Nanobody design against an Enterococcus LexA-type DNA-binding protein

The site on this target, a LexA repressor DNA-binding domain-containing protein from Enterococcus, is a mostly helical surface where hydrophobic side chains lie among acidic and basic ones. A binder has to cover the nonpolar groups without stranding the neighbouring charges away from water.

The target sequence, which may be one domain of the protein, is: MLRRDRIIVFIDSYMREQGCSPTVREICANEGIKTTSLIHRHLVRLEKKGLLYRERRFQSRGLRFTDKGRAYVSEVKESELMAVQSE

The starting nanobody is: QVQLVESGGGLVQAGGSLRLSCAASGNIGDIYLMGWYRQTPGSQRELVATIIIRSRSGAGNTNYVDSVKGRFTISGDNAKNTVYLQMSSLKPEDTAVYYCNLVTLDPYTGRRQDYWGQGTQVTVSS

Computed backbone of the complex, before any changes:
Amino acid sequence: MLRRDRIIVFIDSYMREQGCSPTVREICANEGIKTTSLIHRHLVRLEKKGLLYRERRFQSRGLRFTDKGRAYVSEVKESELMAVQSE
Amino acid sequence: QVQLVESGGGLVQAGGSLRLSCAASGNIGDIYLMGWYRQTPGSQRELVATIIIRSRSGAGNTNYVDSVKGRFTISGDNAKNTVYLQMSSLKPEDTAVYYCNLVTLDPYTGRRQDYWGQGTQVTVSS
């Protein structure tokens, strides 16, 4: 699974379990990365693709999925499980 | 932790039918793969059928090994976290231990996690 796809799956799972979005530092910890710059770049690209947006009032926990983003997360998960079917 | 319980095995004559059930319990996520494998003594476990289950929208893609197409049907009940294998037109070569399998994605790493049942014996006599 690509890092981009792990990041979006992690954001989705975190929101389902915790009821809020993860911080960039929590995403870094999950990916084993000490600096935030790589994760920020991934998030900017995901926002430009229309998959995520930021709600300012929630500051560091402001990441949210668009409808397109929720569909993409489902496609990533299904694609991973469909690869198991063909193995 | 996930647990799988198979049931429905037994002895049946050739041409007969059986229905296997596998109930999953535990934290299995919003989408997962369930399936059936079978094994005879001295051989490796063989895929029989798989199905993708979405907790909110129900069953998705199925897959079958060629030798059971048209005879076996896999289906799911997402409300009960249970899958079924309807076996029809059974042949003596279908005799095996049938194992339920569940594959999920770890919510943090995205890695596949496999869980297996203890198996149920299916015996098809001529």

All structures and binding changes described here are computed predictions, not measurements. Numbering runs sequentially along each chain rather than by an antibody scheme, and residues belong to the binder unless marked as the target's.

The first variant, R56→S with Y108→I, gives improved predicted binding over the starting design. In CDR2, R56 lies near target R16, and serine removes that pairing of like charges. In CDR3, Y108 rests against target F10 and hydrogen-bonds to target E17 and N30, whereas isoleucine only grazes the surface, and N27 bonds to target E17 instead. Relief of repulsion is a plausible cause, although neither replacement is tested alone. Both are carried forward.

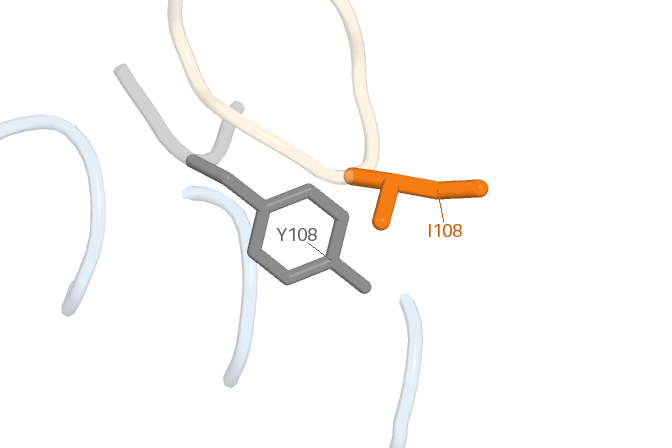
Y108→I, with the old binder laid onto the new pose, the old side chain gray and the new orange; target residues, blue in close-ups, are too distant to be drawn here. Only one of the repeated predictions is pictured each time, with dashes for its possible hydrogen bonds; the description keeps to bonds found in a majority of the models.

For Y32→V, L105→D and P107→S, predicted binding is down against the best design so far. L105 in CDR3 lies across target K77, E80 and L81, but aspartate only brushes the lysine, and the salt bridge from R112 to target E80 disappears. S107 adds a hydrogen bond to target E17, while position 32 stays peripheral. An acid may be poorly suited to a spot bordered by leucine and glutamate.

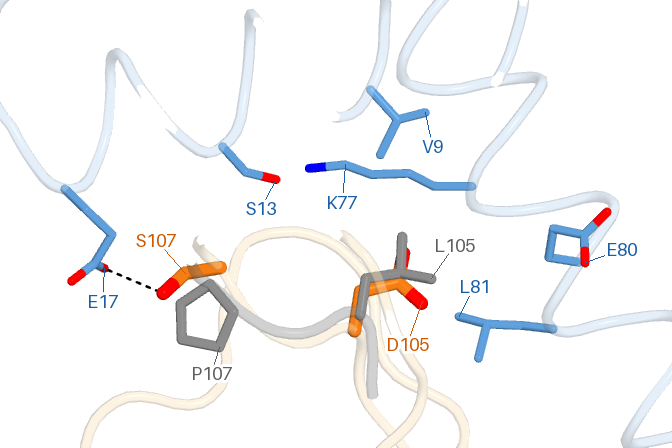
L105→D and P107→S, with target E17, K77, E80 and L81.

Carrying N27→D, L105→A and R111→E, the binder is expected to bind more weakly than the best design so far. In CDR1, aspartate turns the hydrogen bond with target E17 into a meeting of negative charges, a likely cost. In CDR3, alanine gives up the leucine's contacts, and E111 loses the arginine's hydrogen bond to the backbone of target N30.

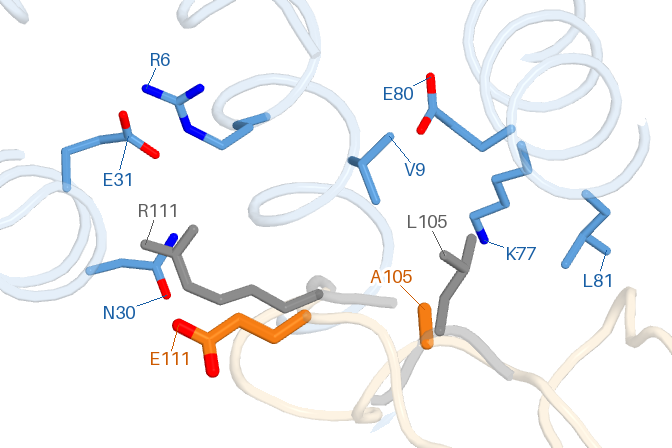
L105→A and R111→E, with target R6, N30, K77, E80 and L81.

The pair I52→L and I108→F gives poorer predicted binding. I52 in CDR2 spans target E78, L81 and M82, whereas leucine here reaches only the glutamate. F108 gains contact with target F10 and E17, but N27 and P107 lose their hold on target E17. Either rearrangement could be responsible.

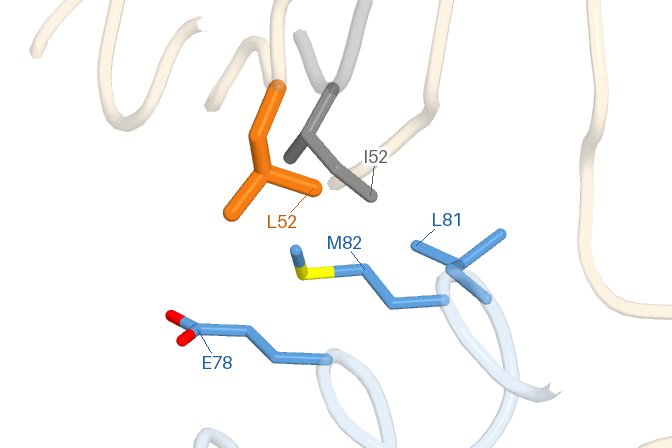
I52→L beside target E78, L81 and M82.

With L105→G and R111→H, computed binding is about flat, and neither replacement is kept. Glycine gives up the contacts with target K77, E80 and L81, and R112 again loses its bridge to target E80. Histidine only skims target N30 but takes an arginine away from target R6, while L33, I52 and N61 gain contacts at target V84 or Q85. These changes may compensate, so losing the L105 side chain cannot by itself explain the earlier declines.

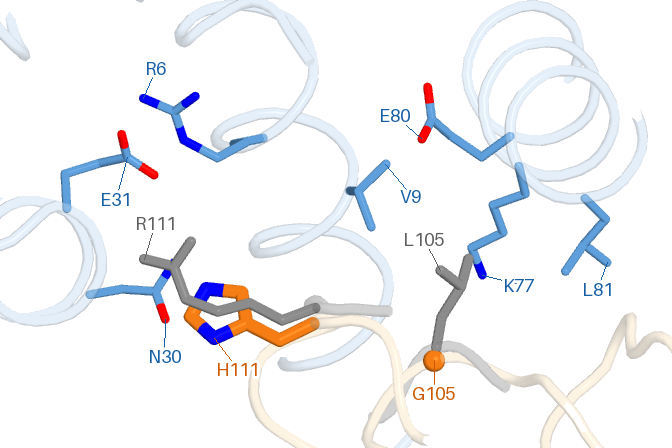
L105→G and R111→H, with target R6, N30, K77, E80 and L81.

A binder bearing I31→R, V103→L and R111→N forms a weaker modelled interaction than the best design so far. R31 in CDR1 gains a salt bridge to target E78 and a hydrogen bond to target S74, but positions 31, 33 and 103 all lose contact with target L81. N111 also drops the bond to target N30. The new polar contacts seem a poor exchange for covering the target's leucine.

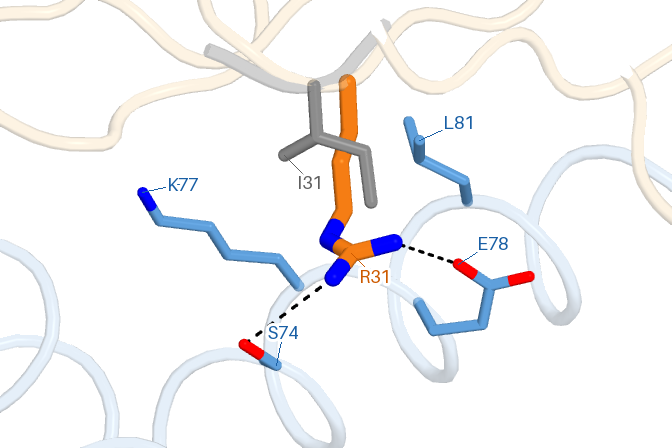
I31→R among target S74, K77, E78 and L81.

Together, D30→I, T109→D and R112→Q yield poorer predicted binding. D30 in CDR1 forms salt bridges with target R16 and K77, and R112 in CDR3 does so with target E80 and E87. The neutral replacements erase these pairings, leaving Q112 against target V84. Position 109 is marginal before and after, so lost charge complementarity is the likelier explanation.

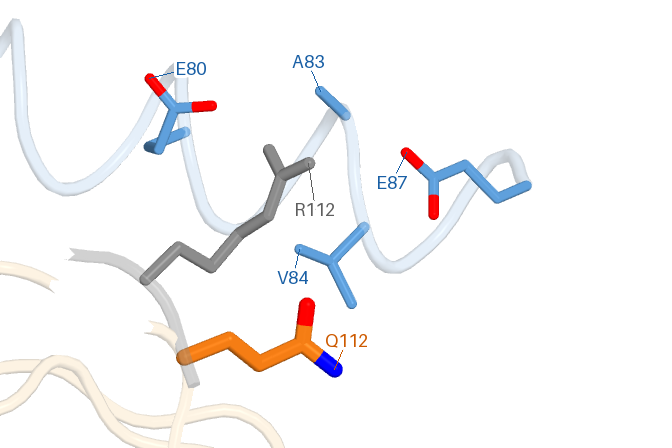
R112→Q, with target E80, V84 and E87.

For I31→W with L105→E, predicted binding is sharply down. Both original side chains lie against target K77 and L81. The variant cannot be placed reliably on the target, so its contacts offer no explanation. Crowding by tryptophan and repulsion between the new glutamate and target E80 are possibilities only.

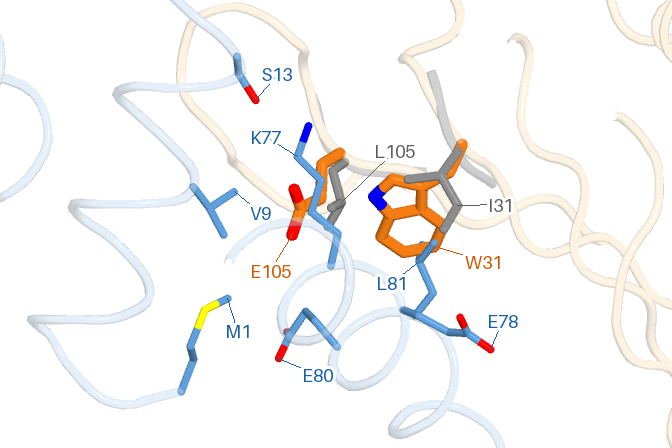
I31→W and L105→E laid onto the earlier design's pose, with target K77, E78, E80 and L81.

Carrying L33→I, I52→F and R112→K, the binder has a weaker predicted interaction than the best design so far. F52 keeps the isoleucine's partners, and I33 in CDR1 stays on target L81 while trading target Q85 for M82. Lysine preserves the charge at 112 but bonds to the backbone of target A83 instead of pairing with target E80 and E87. Arginine's longer reach and broad guanidinium group may matter, although T50 also loses target Q85 and V103 loses target L81.

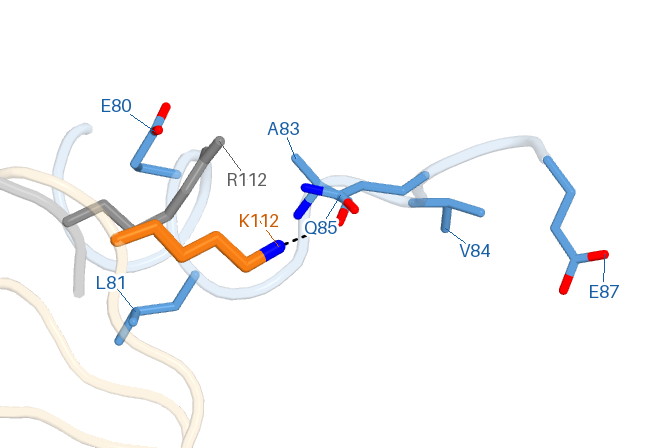
R112→K, with target E80, A83 and E87.

The replacements T109→S and R111→K give poorer computed binding. T109 lightly touches target F10 and N30, and R111 bonds to the latter's backbone, but neither successor keeps a lasting contact. Hydrogen bonds from N27 to target E17 and from T50 to target Q85 also vanish, so the cost may be spread across the interface.

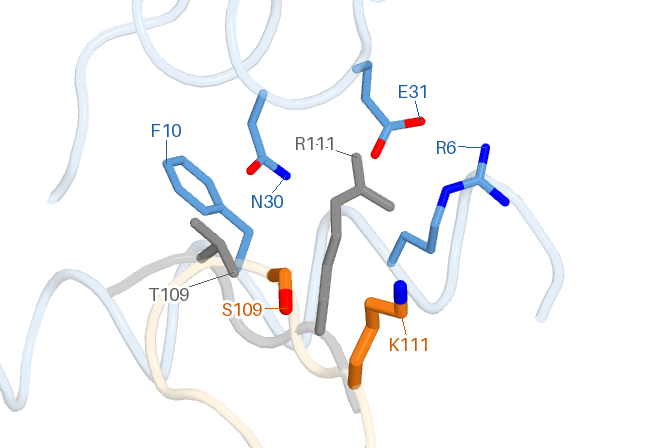
R111→K and T109→S, with target R6, F10 and N30.

With L33→V, I52→Y and R54→Y, modelled binding falls steeply. In CDR2, Y54 offers target E78 a hydrogen bond in place of a salt bridge, and Y52 no longer meets target L81. V33 retains target L81 but not Q85. The links from T50 to target Q85 and from R112 to target E80 also break, suggesting that the combination fits this helix badly.

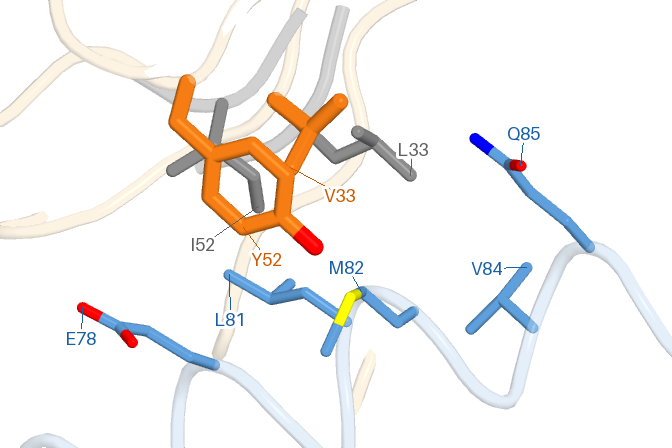
I52→Y and L33→V, with target E78, L81, M82 and Q85.

Bearing I31→V, I52→L and L105→F, the binder is predicted to bind far more strongly than the best design so far. F105 lays an aromatic ring across target K77, E80 and L81, the leucine's former partners. V31 releases target E78 but keeps K77 and L81, and L52 now reaches target L81 as well as E78. Framework residues N61 and N63 gain contact with target M82 and Q85, respectively. A broader side chain at 105 and a smaller one at 31 may fit the helix more closely, but none can be credited alone, and I52→L appeared earlier in a losing pair. All three are carried forward.

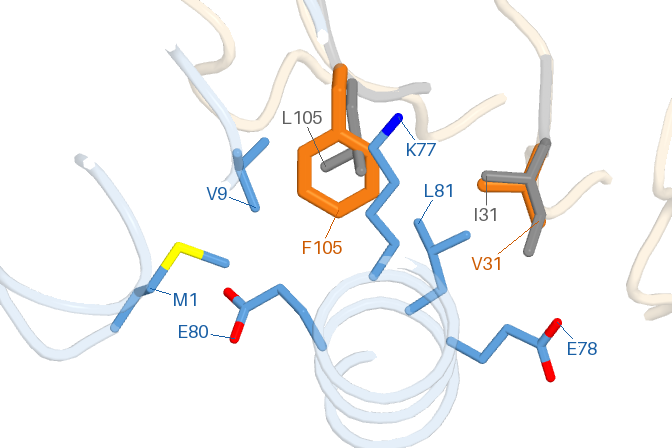
L105→F and I31→V, with target K77, E78, E80 and L81.

On this new background, G110→N and R111→Y give much poorer predicted binding. G110 in CDR3 skirts target V9, F10 and S13, and asparagine adds only glancing contacts. Both position 111 and T109 lose hydrogen bonds to target N30. Glycine may allow a loop shape that other residues disfavor.

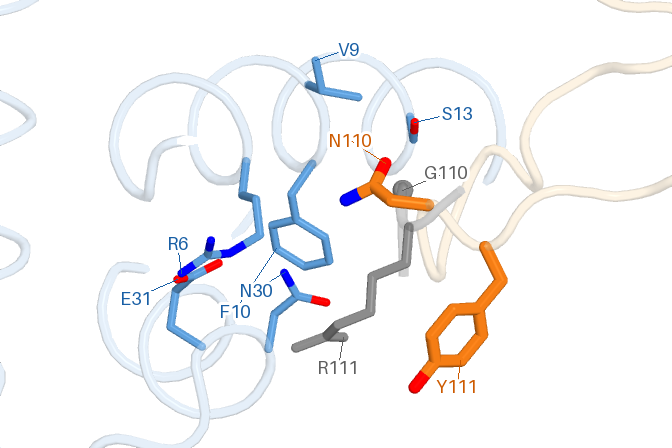
G110→N and R111→Y, with target V9, F10, S13 and N30.

For D30→P, V31→I and G110→P, computed binding is far down. P30 forfeits the salt bridges with target R16 and K77. I31 regains target E78 and P110 settles against target V9 and F10, yet T109 and R111 both let go of target N30. The added packing apparently fails to offset lost polar bonds and the constraint that proline puts on each loop.

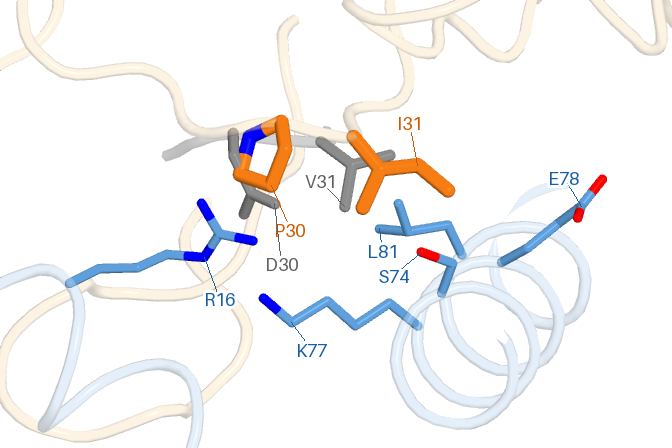
V31→I and D30→P, with target R16, K77, E78 and L81.

Carrying L33→F, I108→L and R112→N, the binder forms a far weaker modelled interaction than the best design so far. It also adopts a different pose. Position 33 leaves target L81 and V84 for F58, position 112 exchanges its salt bridges for a hydrogen bond to target R64, and position 108 remains marginal. Extra bulk at 33 or lost charge at 112 may destabilize the original arrangement.

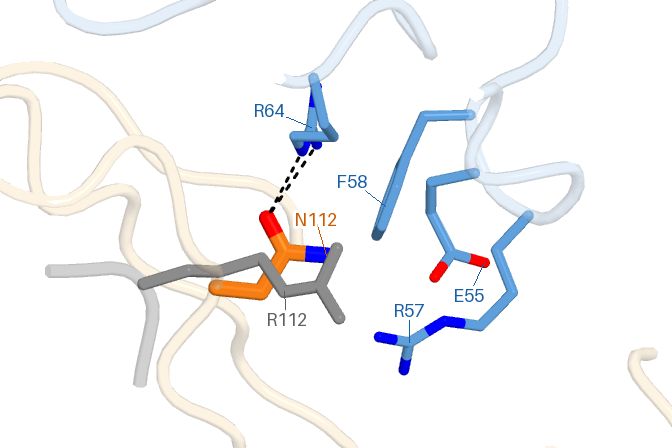
R112→N, with the old binder laid onto the new pose, near target E55, R57, F58 and R64.

The CDR3 pair T104→L and D106→R gives improved predicted binding. Their own contacts do not explain it: position 104 loses a faint touch on target L81, and position 106 still only brushes target S13. Nearby, I108 comes to rest on target Y14 and E17 and forms a backbone-to-backbone hydrogen bond with that tyrosine, while T109 releases target N30. The benefit may therefore come from a shift of the loop. Both replacements are kept.

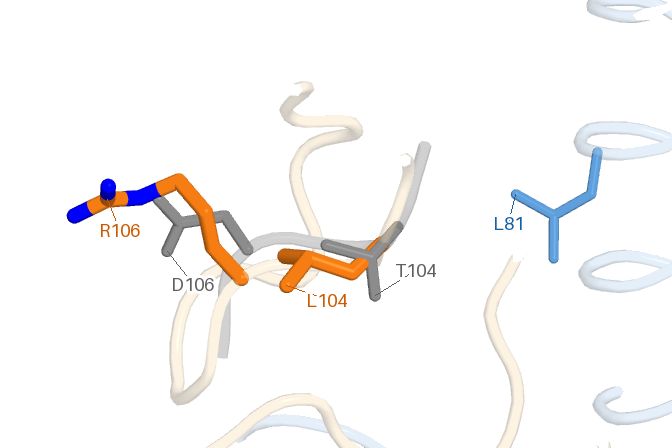
D106→R and T104→L, with target L81.

With R106→G, R111→Y and R112→K, predicted binding is down. Position 106 stays peripheral, and Y111 this time keeps the bond to the backbone of target N30. K112 pairs with target E80 but loses V84 and E87, again suggesting that lysine cannot cover what arginine does. Glycine at 106 could also loosen the loop.

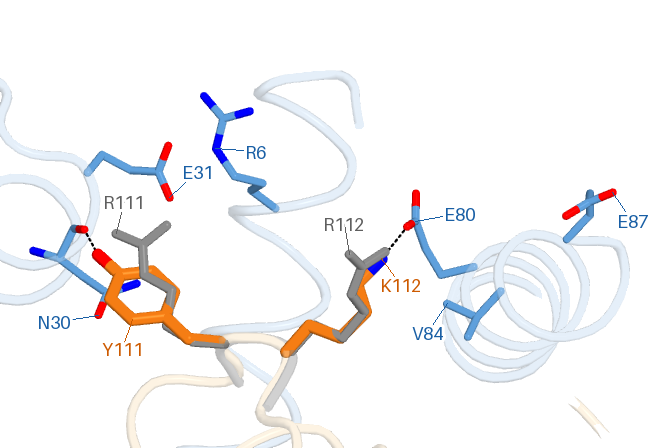
R112→K and R111→Y, with target N30, E80, V84 and E87.

A binder with V31→F and L52→I is expected to bind more weakly than the best design so far. F31 adds target E78 to the valine's contacts, while I52 moves from target E78 toward M82 and Q85, retaining L81. However, N27 loses its bond to target E17 and D30 no longer lies against target R16, which suggests that the large ring displaces CDR1.

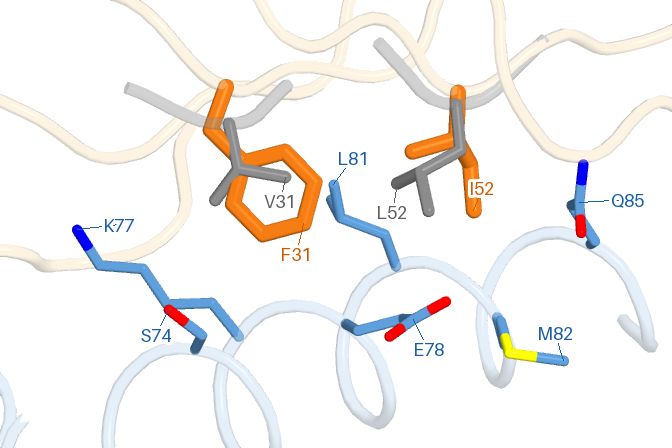
V31→F and L52→I, with target K77, E78, L81, M82 and Q85.

The combination of D30→E, V103→A and G110→R gives much poorer predicted binding. Beforehand, D30 pairs with target R16 and K77, V103 covers target L81 and V84, and G110 passes close to target V9 and S13. No dependable bound structure emerges for the variant, so the loss cannot be traced to a particular contact.

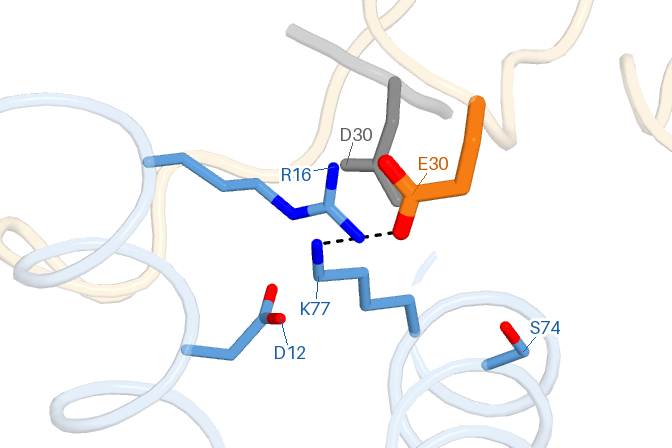
D30→E, with target D12, R16 and K77.

The best design overall carries I31→V, I52→L, R56→S, T104→L, L105→F, D106→R and Y108→I. It is predicted to bind far better than the starting nanobody, and its interface is modelled with confidence.

Its sequence is: QVQLVESGGGLVQAGGSLRLSCAASGNIGDVYLMGWYRQTPGSQRELVATILIRSSSGAGNTNYVDSVKGRFTISGDNAKNTVYLQMSSLKPEDTAVYYCNLVLFRPITGRRQDYWGQGTQVTVSS

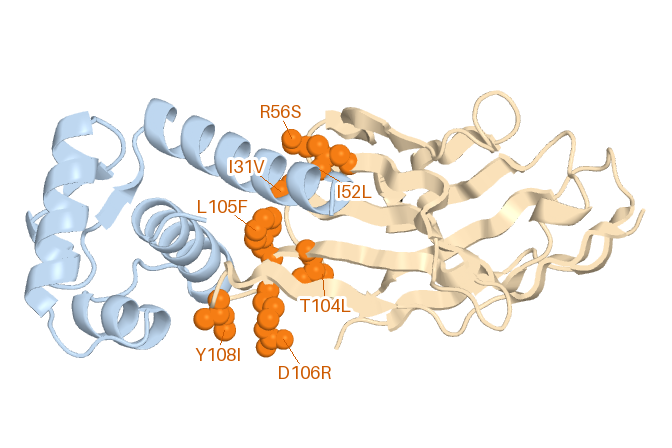
The whole final complex, with the target pale blue, the binder pale orange and the side chains that differ from the start as orange spheres.

The predictions favor a hydrophobic cluster around target L81, made of V31, L33, L52, V103 and F105. Compact aliphatic side chains suit positions 31, 33, 52 and 103, while an aromatic ring is accommodated at 105. Matched charges border this cluster, with aspartate at 30 for target R16 and K77, arginine at 54 for target E78, and arginine at 112 for target E80 and E87. N27, T50 and R111 supply hydrogen bonds to target E17, Q85 and N30, respectively, and I108 extends the interface to target Y14.

Because replacements always come in groups, preferences at single positions remain inferences. Within that limit, the predictions favor keeping glycine at 110, aspartate at 30 and arginine, rather than even lysine, at 112. They argue against aromatic bulk at 31, 33 or 52, acids at 27 or 105, and a positive charge at 56 facing target R16.